The target was an ACB domain-containing protein, with this sequence: MSDLRPAFDQAAEDVKRLDHRPDNDTLLKLYALYKQGSEGDAGGGQPGFFDFVGTAKHEAWMQLRGLPQDEAMRRYIALVEQLRA

The starting binder was this nanobody, numbered sequentially along its chain: QVQLVESGGGLVQAGGSLRLSCAASGRTISTYSMGWYRQAPGKQRELVAAIDTGGSTEYGDFVKGRFTISRGNAKNTVYLQMNSLSVEDTAVYYCAADEQSSEVKFLYDSFAYDYWGQGTQVTVSS

Folding the sequences together gives this model.
């Protein structure tokens, strides 16, 4: 079985140079899958300050609790590939 | 988790200068794209300056060469040098970080940023 880390890291590099800005829902998915893949389940703490954007991104990550890191990596890689097509 | 704390704001006379600092903790920000935003009462939050991990920078049109964003990676800090200030620059200034490290062309959109500081007030008197 291939180690997902090289492909996951490459996807994180590729997302920096997309041709078009993803919409906000897609940006939430990118953030959440990246965090779940890299760090696993969201911690119990809240964001360090009140802000609509930071709260929404943290909530999106919280919704992935229980998703295995390797599955989050696969979904992140797939989403980035879709965005590059 | 990264936490951002702005400092260096205050009261300054028109024509004066201020240097804002954004100290990061929890994570090293050398791998993050960073930005400074401002919001005046009754206005939308707007980009002041952004810098990506490659060192490329972008500025809001109103800056007109007066402000400079820079990194102090050894101090895990981002700076905004503000010169030739006018009353129109009065606002709360926010530091923000994009963990996905987008290139500067996407950093005009405040939704690109994952973490935001509490802001520091800059007041320019005539």
């Amino acid at each position: 079985m291939s180690d997902l880390r090289p492909a996951f890291d490459q996807a994180a590099e590729d997302v920096k140079r997309l041709d078009h800005r993803p919409d906000n829902d897609t940006l939430l998915k990118l953030y959440a899958l990246y965090k779940q893949g890299s760090e696993g389940d969201a911690g119990g703490g809240q964001p360090g300050f009140f802000d609509f954007v930071g709260t929404a991104k943290h909530e999106a990550w919280m919704q992935l609790r229980g998703l295995p890191q390797d599955e989050a990596m696969r979904r992140y890689i797939a989403l980035v590939e879709q965005l590059r097509a | 988790q990264v936490q951002l704390v702005e400092s260096g704001g205050g009261l300054v006379q028109a024509g004066g200068s201020l240097r804002l600092s954004c100290a990061a903790s929890g994570r090293t920000i050398s791998t993050y794209s960073m930005g400074w935003y401002r919001q005046a009462p009754g206005k939308q939050r707007e980009l002041v300056a952004a810098i990506d991990t490659g060192g490329s920078t972008e500025y809001g049109d109103f800056v007109k060469g007066r402000f400079t964003i820079s990194r102090g990676n050894a101090k895990n800090t981002v700076y905004l040098q503000m010169n030739s200030l006018s009353v129109e620059d009065t606002a709360v200034y926010y530091c923000a970080a994009d963990e996905q490290s987008s290139e500067v062309k996407f950093l005009y959109d405040s939704f690109a940023y994952d973490y935001w500081g509490q802001g520091t007030q800059v007041t320019v008197s005539s």

All structures and binding effects described here were computed, and none was measured.

The first step put leucine in place of Glu99 and valine in place of Glu103, both in the binder's CDR3, and predicted binding was weaker. Glu99 had rested against target Tyr34 and formed a salt bridge with Lys35, while Glu103 had only grazed target Lys16 and Arg17. The variant could not be placed reliably. Losing the salt bridge was a plausible cause, but the two replacements could not be judged separately.

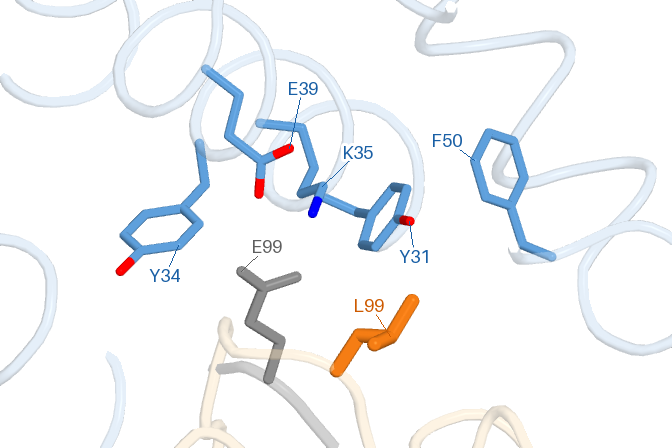
Leucine (orange) in place of binder Glu99 (gray), with target residues including Tyr34, Lys35 and Glu39 in blue. Throughout, dashed lines are the polar contacts of just the one model drawn; the discussion ignores those that don't recur across predictions.

Histidine in place of Phe106, also in CDR3, was predicted to bind worse than the starting design. The phenylalanine had lain along a target loop, against Leu18, His20 and Arg21. No dependable pose emerged for the variant, but a smaller, more polar ring may have covered that loop less well.

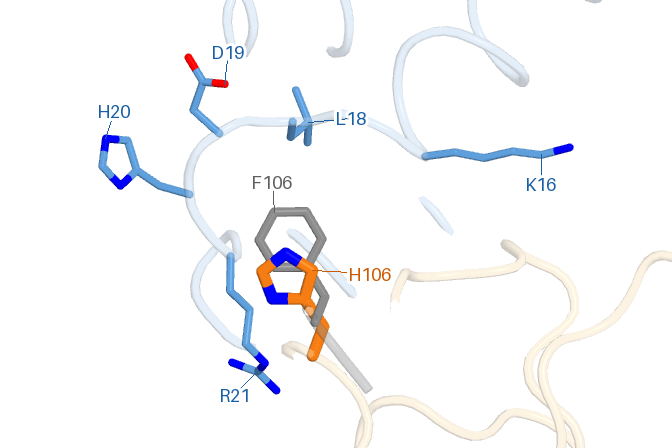
Histidine in place of binder Phe106, with target Leu18, His20 and Arg21.

Tyrosine in place of Phe106 was also predicted to be deleterious, and its contacts remained uncertain. Tyrosine retains the phenyl ring and adds only a hydroxyl. Taken with the histidine result, this suggested that aromatic character alone was insufficient and that the target loop preferred a nonpolar ring.

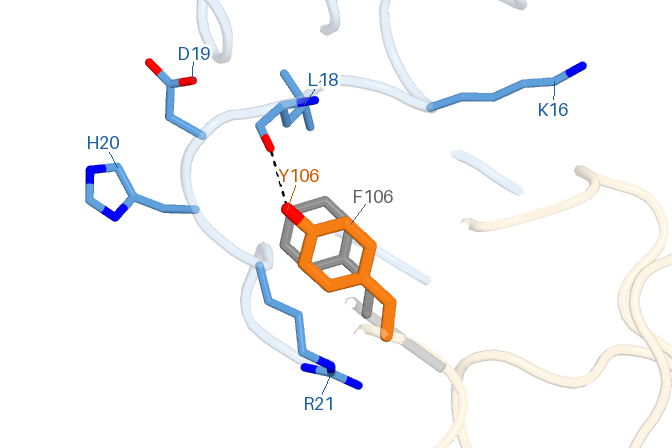
Tyrosine in place of binder Phe106, with the target loop from Leu18 to Arg21.

With arginine in place of Glu103, predicted affinity decreased. The glutamate had been at the fringe of target Lys16 and Arg17, so a positive charge there might have been repelled. With such marginal contacts beforehand and no trustworthy pose afterward, that explanation was tentative.

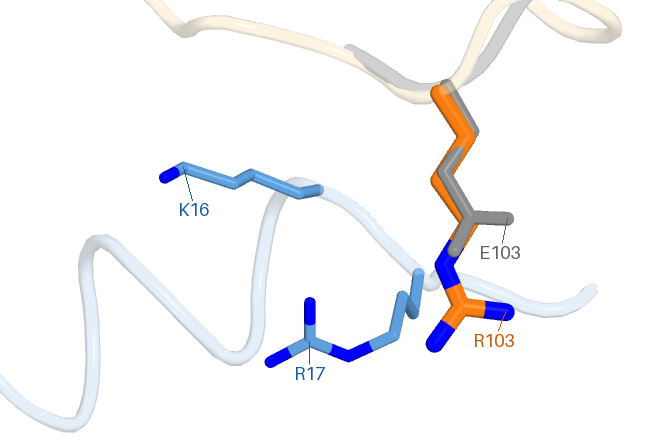
Arginine in place of binder Glu103, laid onto the earlier design's pose beside target Lys16 and Arg17.

Glycine in place of Glu99 was predicted to destabilize the complex. Although the variant's pose was unresolved, glycine has no side chain with which to meet target Tyr34 or pair with Lys35, and it can make a loop more flexible. The glutamate's contacts seemed to outweigh any repulsion from nearby target Glu39.

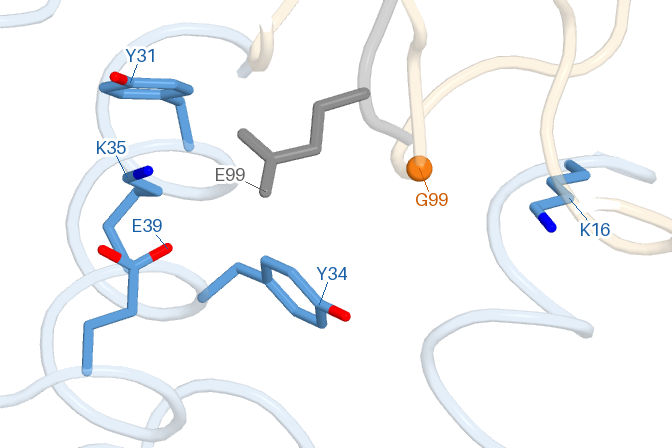
Glycine in place of binder Glu99, with target Tyr34, Lys35 and Glu39.

The next step put glutamate in place of Tyr115, at the end of CDR3, and predicted binding was weaker. The tyrosine had hydrogen-bonded to target Tyr31 and Lys35. A carboxylate could in principle pair with that lysine, but no reliable model showed it doing so, and it may have lacked the tyrosine's reach. The starting design remained the incumbent, the best design so far.

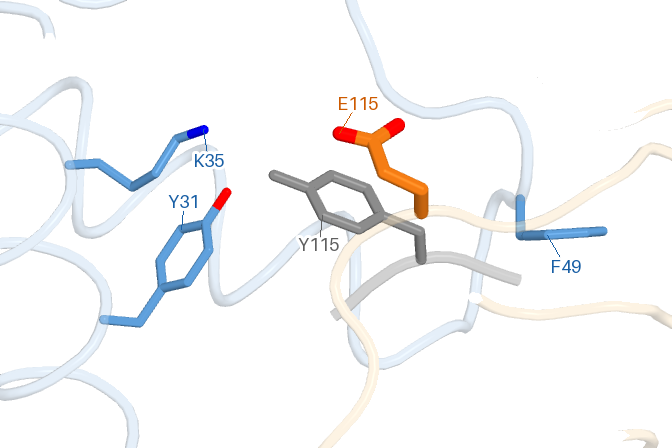
Glutamate in place of binder Tyr115, with target Tyr31, Lys35 and Phe49.

Phenylalanine in place of Ser102, in CDR3, was predicted to bind far better. The serine had scarcely reached target Lys16, whereas the new ring settled against Val15 and Leu27, both on target helices. Covering these hydrophobic side chains, which a small polar residue had left unused, probably explained the large gain. This variant became the incumbent.

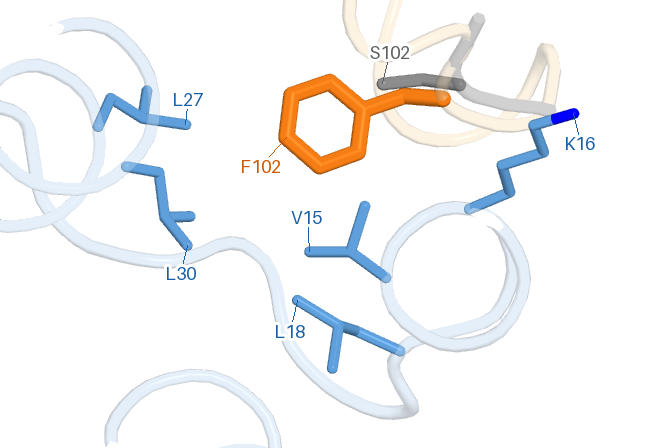
Phenylalanine in place of binder Ser102, with target Val15, Lys16 and Leu27.

With leucine in place of Phe111, predicted affinity decreased sharply. This CDR3 phenylalanine had nestled among target Asn24, Leu27, Leu28, Val53 and Lys57, with its backbone hydrogen-bonded to that lysine. The variant had no well-defined pose. Since leucine is also hydrophobic, the site appeared to need the size and flat shape of the ring, and Phe111 was kept.

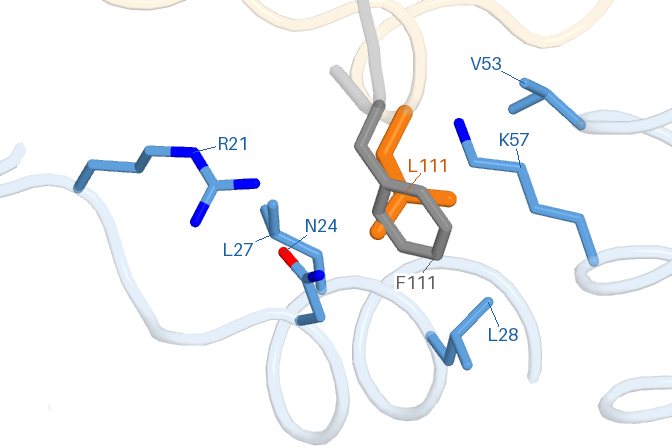
Leucine in place of binder Phe111, with target Asn24, Leu27, Leu28, Val53 and Lys57.

Isoleucine in place of the neighboring Ala112 was predicted to stabilize the complex. Alanine had offered only a backbone hydrogen bond to target Lys57. Isoleucine preserved it and also reached target Leu27, already contacted by binder Phe102 and Phe111. Binder Gln100 lost its contact with target Val15, but fuller burial of Leu27 apparently more than compensated. The replacement was carried forward.

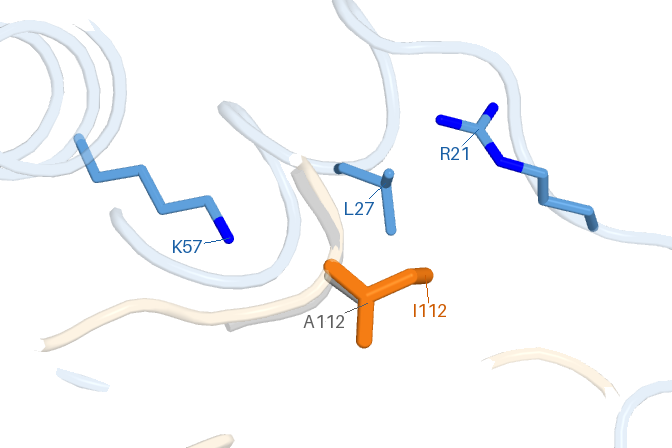
Isoleucine in place of binder Ala112, with target Arg21, Leu27 and Lys57.

The following step combined glycine in place of Ser101 with arginine in place of Glu103, and predicted affinity increased. In the incumbent, Ser101 had leaned on target Lys16, and Glu103 had by then acquired a salt bridge with target Arg17 and a main-chain hydrogen bond with Lys16. Gly101 hardly met that lysine, while Arg103 stayed against target Arg17 and formed a salt bridge with Asp19. Elsewhere, binder Thr53 and the backbone of binder Gln100 engaged target Lys16, and binder Phe102 reached target Pro22. Gln100 lost touch with target Leu30, and binder Lys105 lost a hydrogen bond to the backbone of target Leu18.

Arg103 alone had been predicted to be deleterious in the starting design, so its effect may have depended on the flexible glycine or on the hydrophobic replacements made since. Neither new residue could be credited alone, and both entered the incumbent.

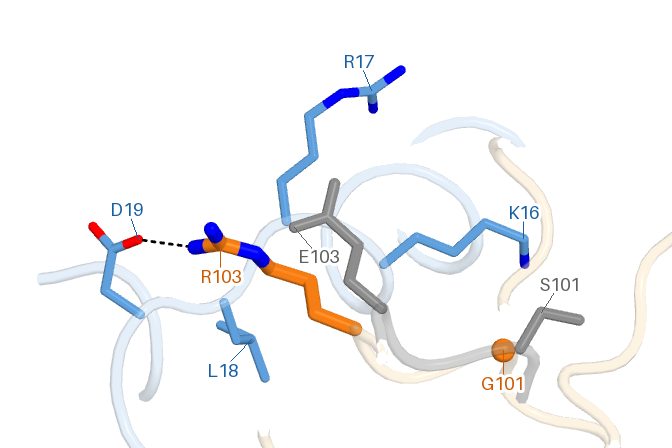
Glycine in place of binder Ser101 and arginine in place of Glu103, with target Lys16, Arg17 and Asp19.

Tyrosine in place of Gln100, in CDR3, was predicted to bind far worse. The glutamine had hydrogen-bonded to target Tyr76 and, through its backbone, to Lys16. Tyrosine gave up those bonds to lie against target Val15, Leu30, Tyr31 and Tyr34 and bond to the backbone of Leu30 and Tyr31. Meanwhile, binder Tyr115 lost its hydrogen bond to target Tyr31, and binder Thr53 and Asp114 lost their packing against target Lys16 and Lys57, respectively. The bulky ring seemed to make room for itself at the expense of the surrounding interface.

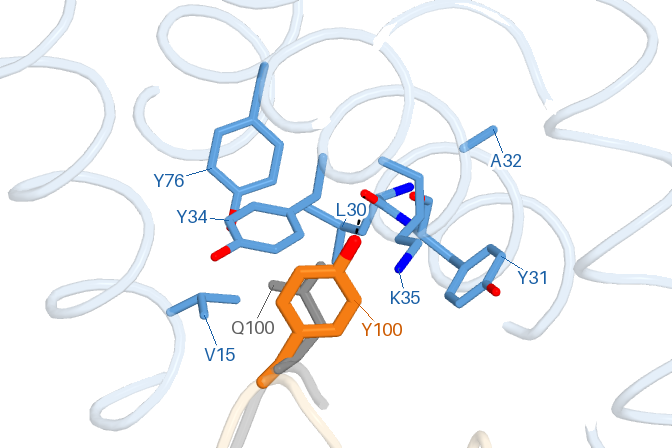
Tyrosine in place of binder Gln100, with target Val15, Leu30, Tyr31, Tyr34 and Tyr76.

With lysine in place of Tyr115, predicted binding was weaker. The tyrosine had hydrogen-bonded to target Tyr31 and Lys35 and rested against Tyr31 and Pro47, whereas lysine found no lasting partner. Binder Ile112 gained contact with target Arg21, but binder Asp114 lost its packing against target Lys57. With both an acidic and a basic replacement disfavored, this position appeared to depend on the ring and its hydroxyl.

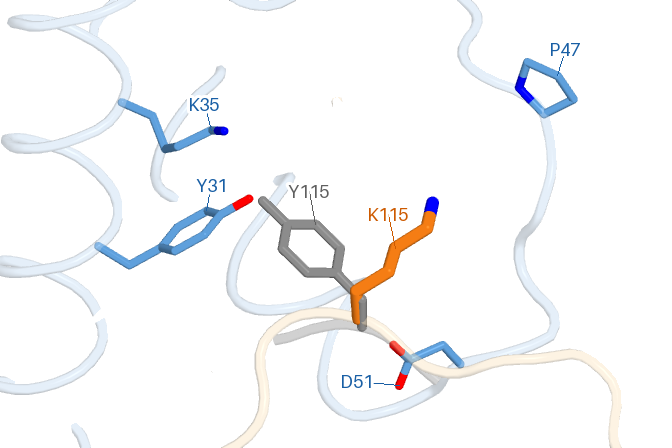
Lysine in place of binder Tyr115, with target Tyr31, Lys35 and Pro47.

Asparagine in place of Gln100 was predicted to be neutral. The shorter residue kept the backbone hydrogen bond to target Lys16 but no longer bonded to Tyr76. Binder Ile112 picked up target Arg21, and binder Thr53 lost target Lys16. The bond to Tyr76 thus looked dispensable, which pointed to bulk as the likelier problem with tyrosine here. The incumbent kept its glutamine.

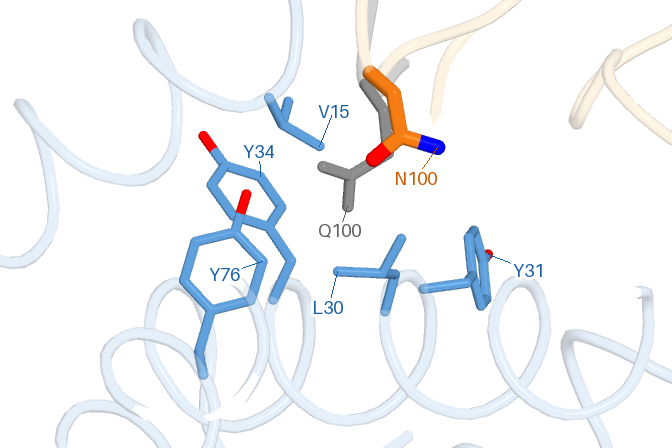
Asparagine in place of binder Gln100, with target Val15, Leu30 and Tyr76.

Serine in place of Thr53, in CDR2, left predicted affinity about the same. Without threonine's methyl group, the side chain only brushed target Lys16, while binder Gln100 regained contact with target Leu30. The threonine's contact probably contributed little, and the replacement was not adopted.

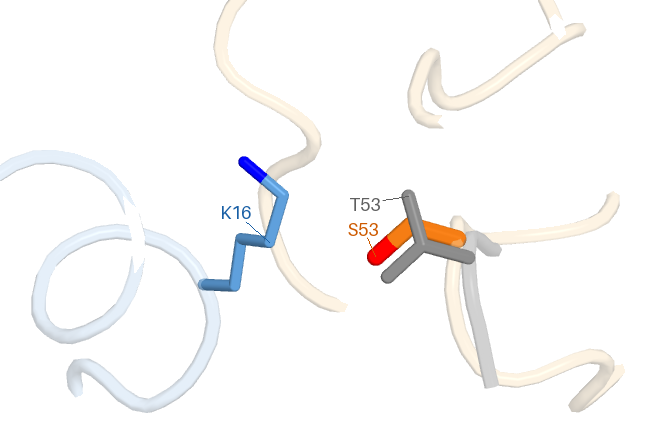
Serine in place of binder Thr53, with target Lys16.

Tyrosine in place of Glu99, together with glutamate in place of Asp114, was predicted to be strongly deleterious. Tyr99 lay against target Tyr31 and Tyr34 but could not form the salt bridge with Lys35. Glu114, also in CDR3, reproduced the aspartate's contacts with target Tyr31 and Lys57, salt bridge included. Binder Gln100 lost its hydrogen bonds to target Lys16 and Tyr76, and binder Thr53 slipped off that lysine. The contacts cast more suspicion on position 99, although this step did not isolate it.

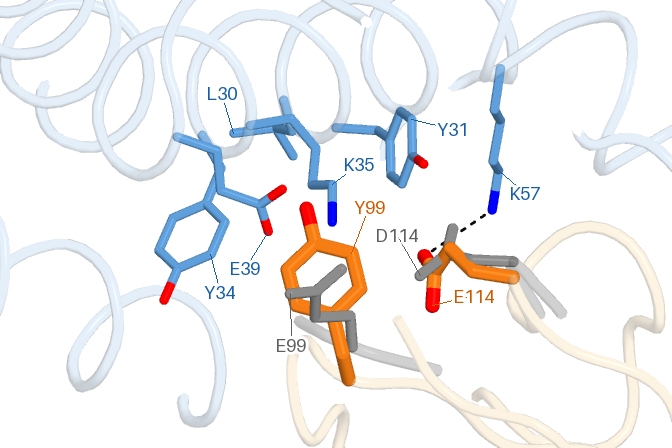
Tyrosine in place of binder Glu99 and glutamate in place of Asp114, with target Tyr31, Tyr34, Lys35 and Lys57.

Lysine in place of Asp114 was predicted to destabilize the complex greatly. The aspartate had sat against target Tyr31 and paired with the charge of Lys57, which also bonded to the binder's backbone at Phe111, Ile112 and Tyr113. The variant's position on the target was uncertain, but a positive charge beside so central a lysine would probably have turned attraction into repulsion.

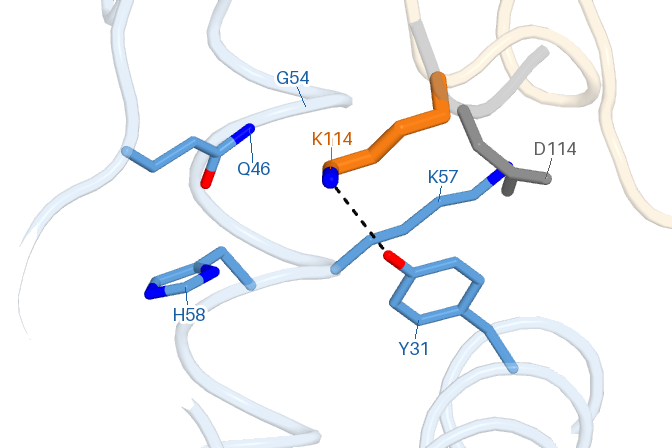
Lysine in place of binder Asp114, with target Tyr31, Gly54 and Lys57.

With lysine in place of Arg27, in the binder's CDR1, predicted binding was essentially unchanged. Lysine maintained the salt bridge with target Glu39 and avoided the arginine's close approach to the like-charged target Lys35. Either basic side chain seemed to serve, and the incumbent retained arginine.

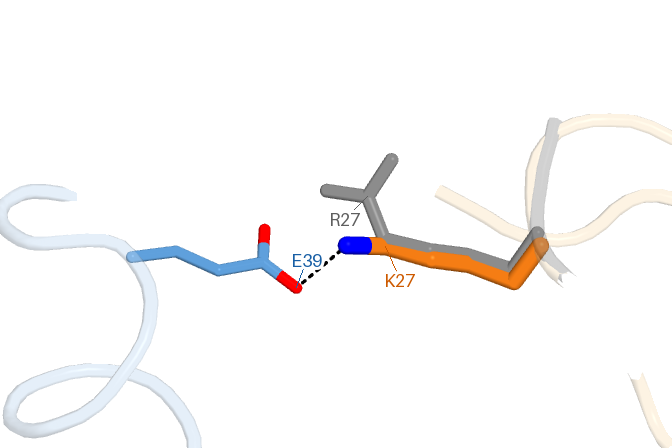
Lysine in place of binder Arg27, with target Glu39.

Methionine in place of Phe106 and arginine in place of Asp109, made together in CDR3, were predicted to bind far worse. Methionine kept contact with target His20 and Arg21 and added Pro22, but left Leu18 and Asp19. Where Asp109 had only skimmed target Arg21, arginine lay against it and hydrogen-bonded to Asn24 and the backbone of Pro22. Binder Arg103 lost its salt bridge with target Asp19, and binder Thr53 and Gln100 lost their hold on target Lys16. The new bonds apparently could not offset a looser grip on this stretch, though neither replacement could be blamed alone.

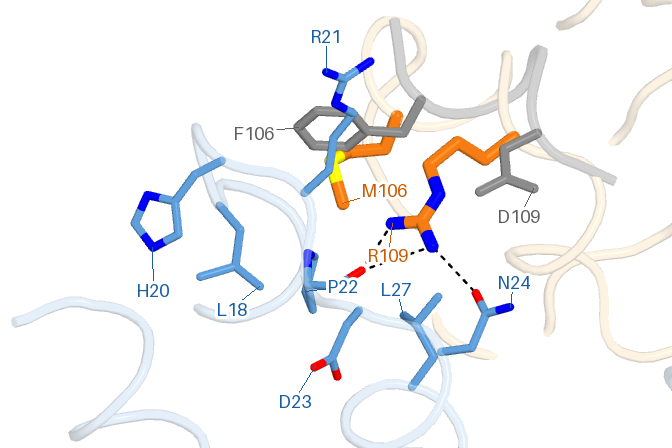
Methionine in place of binder Phe106 and arginine in place of Asp109, with target Leu18, His20, Arg21, Pro22 and Asn24.

With tyrosine in place of Ile112, predicted affinity decreased. Tyrosine preserved the contacts with target Leu27 and Lys57 and added packing and a hydrogen bond with Arg21. Binder Gln100 also reached target Leu30, and binder Lys105 formed a salt bridge with target Asp19. However, binder Tyr115 lost both its hydrogen bond and its packing with target Tyr31, which may have cost more than the additions returned. Isoleucine stayed.

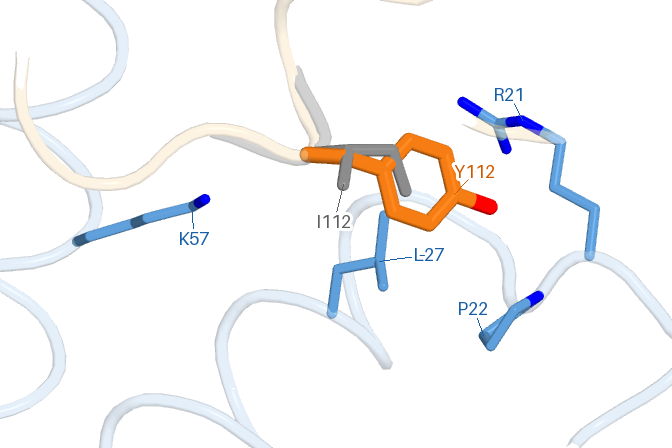
Tyrosine in place of binder Ile112, with target Arg21, Leu27 and Lys57.

The best design overall carried glycine in place of Ser101, phenylalanine in place of Ser102, arginine in place of Glu103 and isoleucine in place of Ala112. It was predicted to bind far better than the starting nanobody, and its interface was modelled with confidence.

Its sequence was: QVQLVESGGGLVQAGGSLRLSCAASGRTISTYSMGWYRQAPGKQRELVAAIDTGGSTEYGDFVKGRFTISRGNAKNTVYLQMNSLSVEDTAVYYCAADEQGFRVKFLYDSFIYDYWGQGTQVTVSS

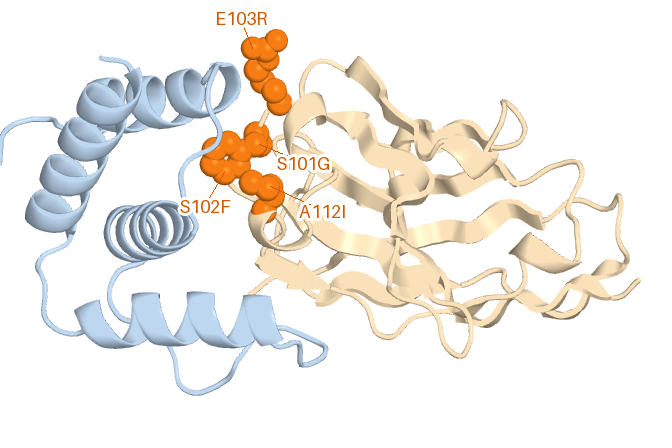
The whole final complex, with the target in pale blue, the binder in pale orange and the side chains that differ from the start as orange spheres.

Against this target, the predictions favored an interface carried mainly by CDR3, with hydrophobic side chains gathered around target Leu27. That meant phenylalanine at binder position 102 to reach target Val15 as well, a full phenyl ring at binder position 111, and isoleucine rather than alanine or tyrosine at 112. They also favored binder Phe106 on the target loop from Leu18 to Arg21, and binder Tyr115 against target Tyr31. Around these, the preferred charges complemented the target's: acidic residues at binder positions 99 and 114 for target Lys35 and Lys57, and either arginine or lysine at binder position 27 for target Glu39. Binder Arg103, facing target Asp19, was favored only in the company of Gly101, Phe102 and Ile112.

The predictions tolerated slightly smaller polar residues at binder positions 53 and 100. They argued against removing the charge at 99 or reversing it at 114, and against a polar ring at 106, a smaller side chain at 111, a charged one at 115, or a bulky ring at 100 or 112 that gained contacts while displacing established ones.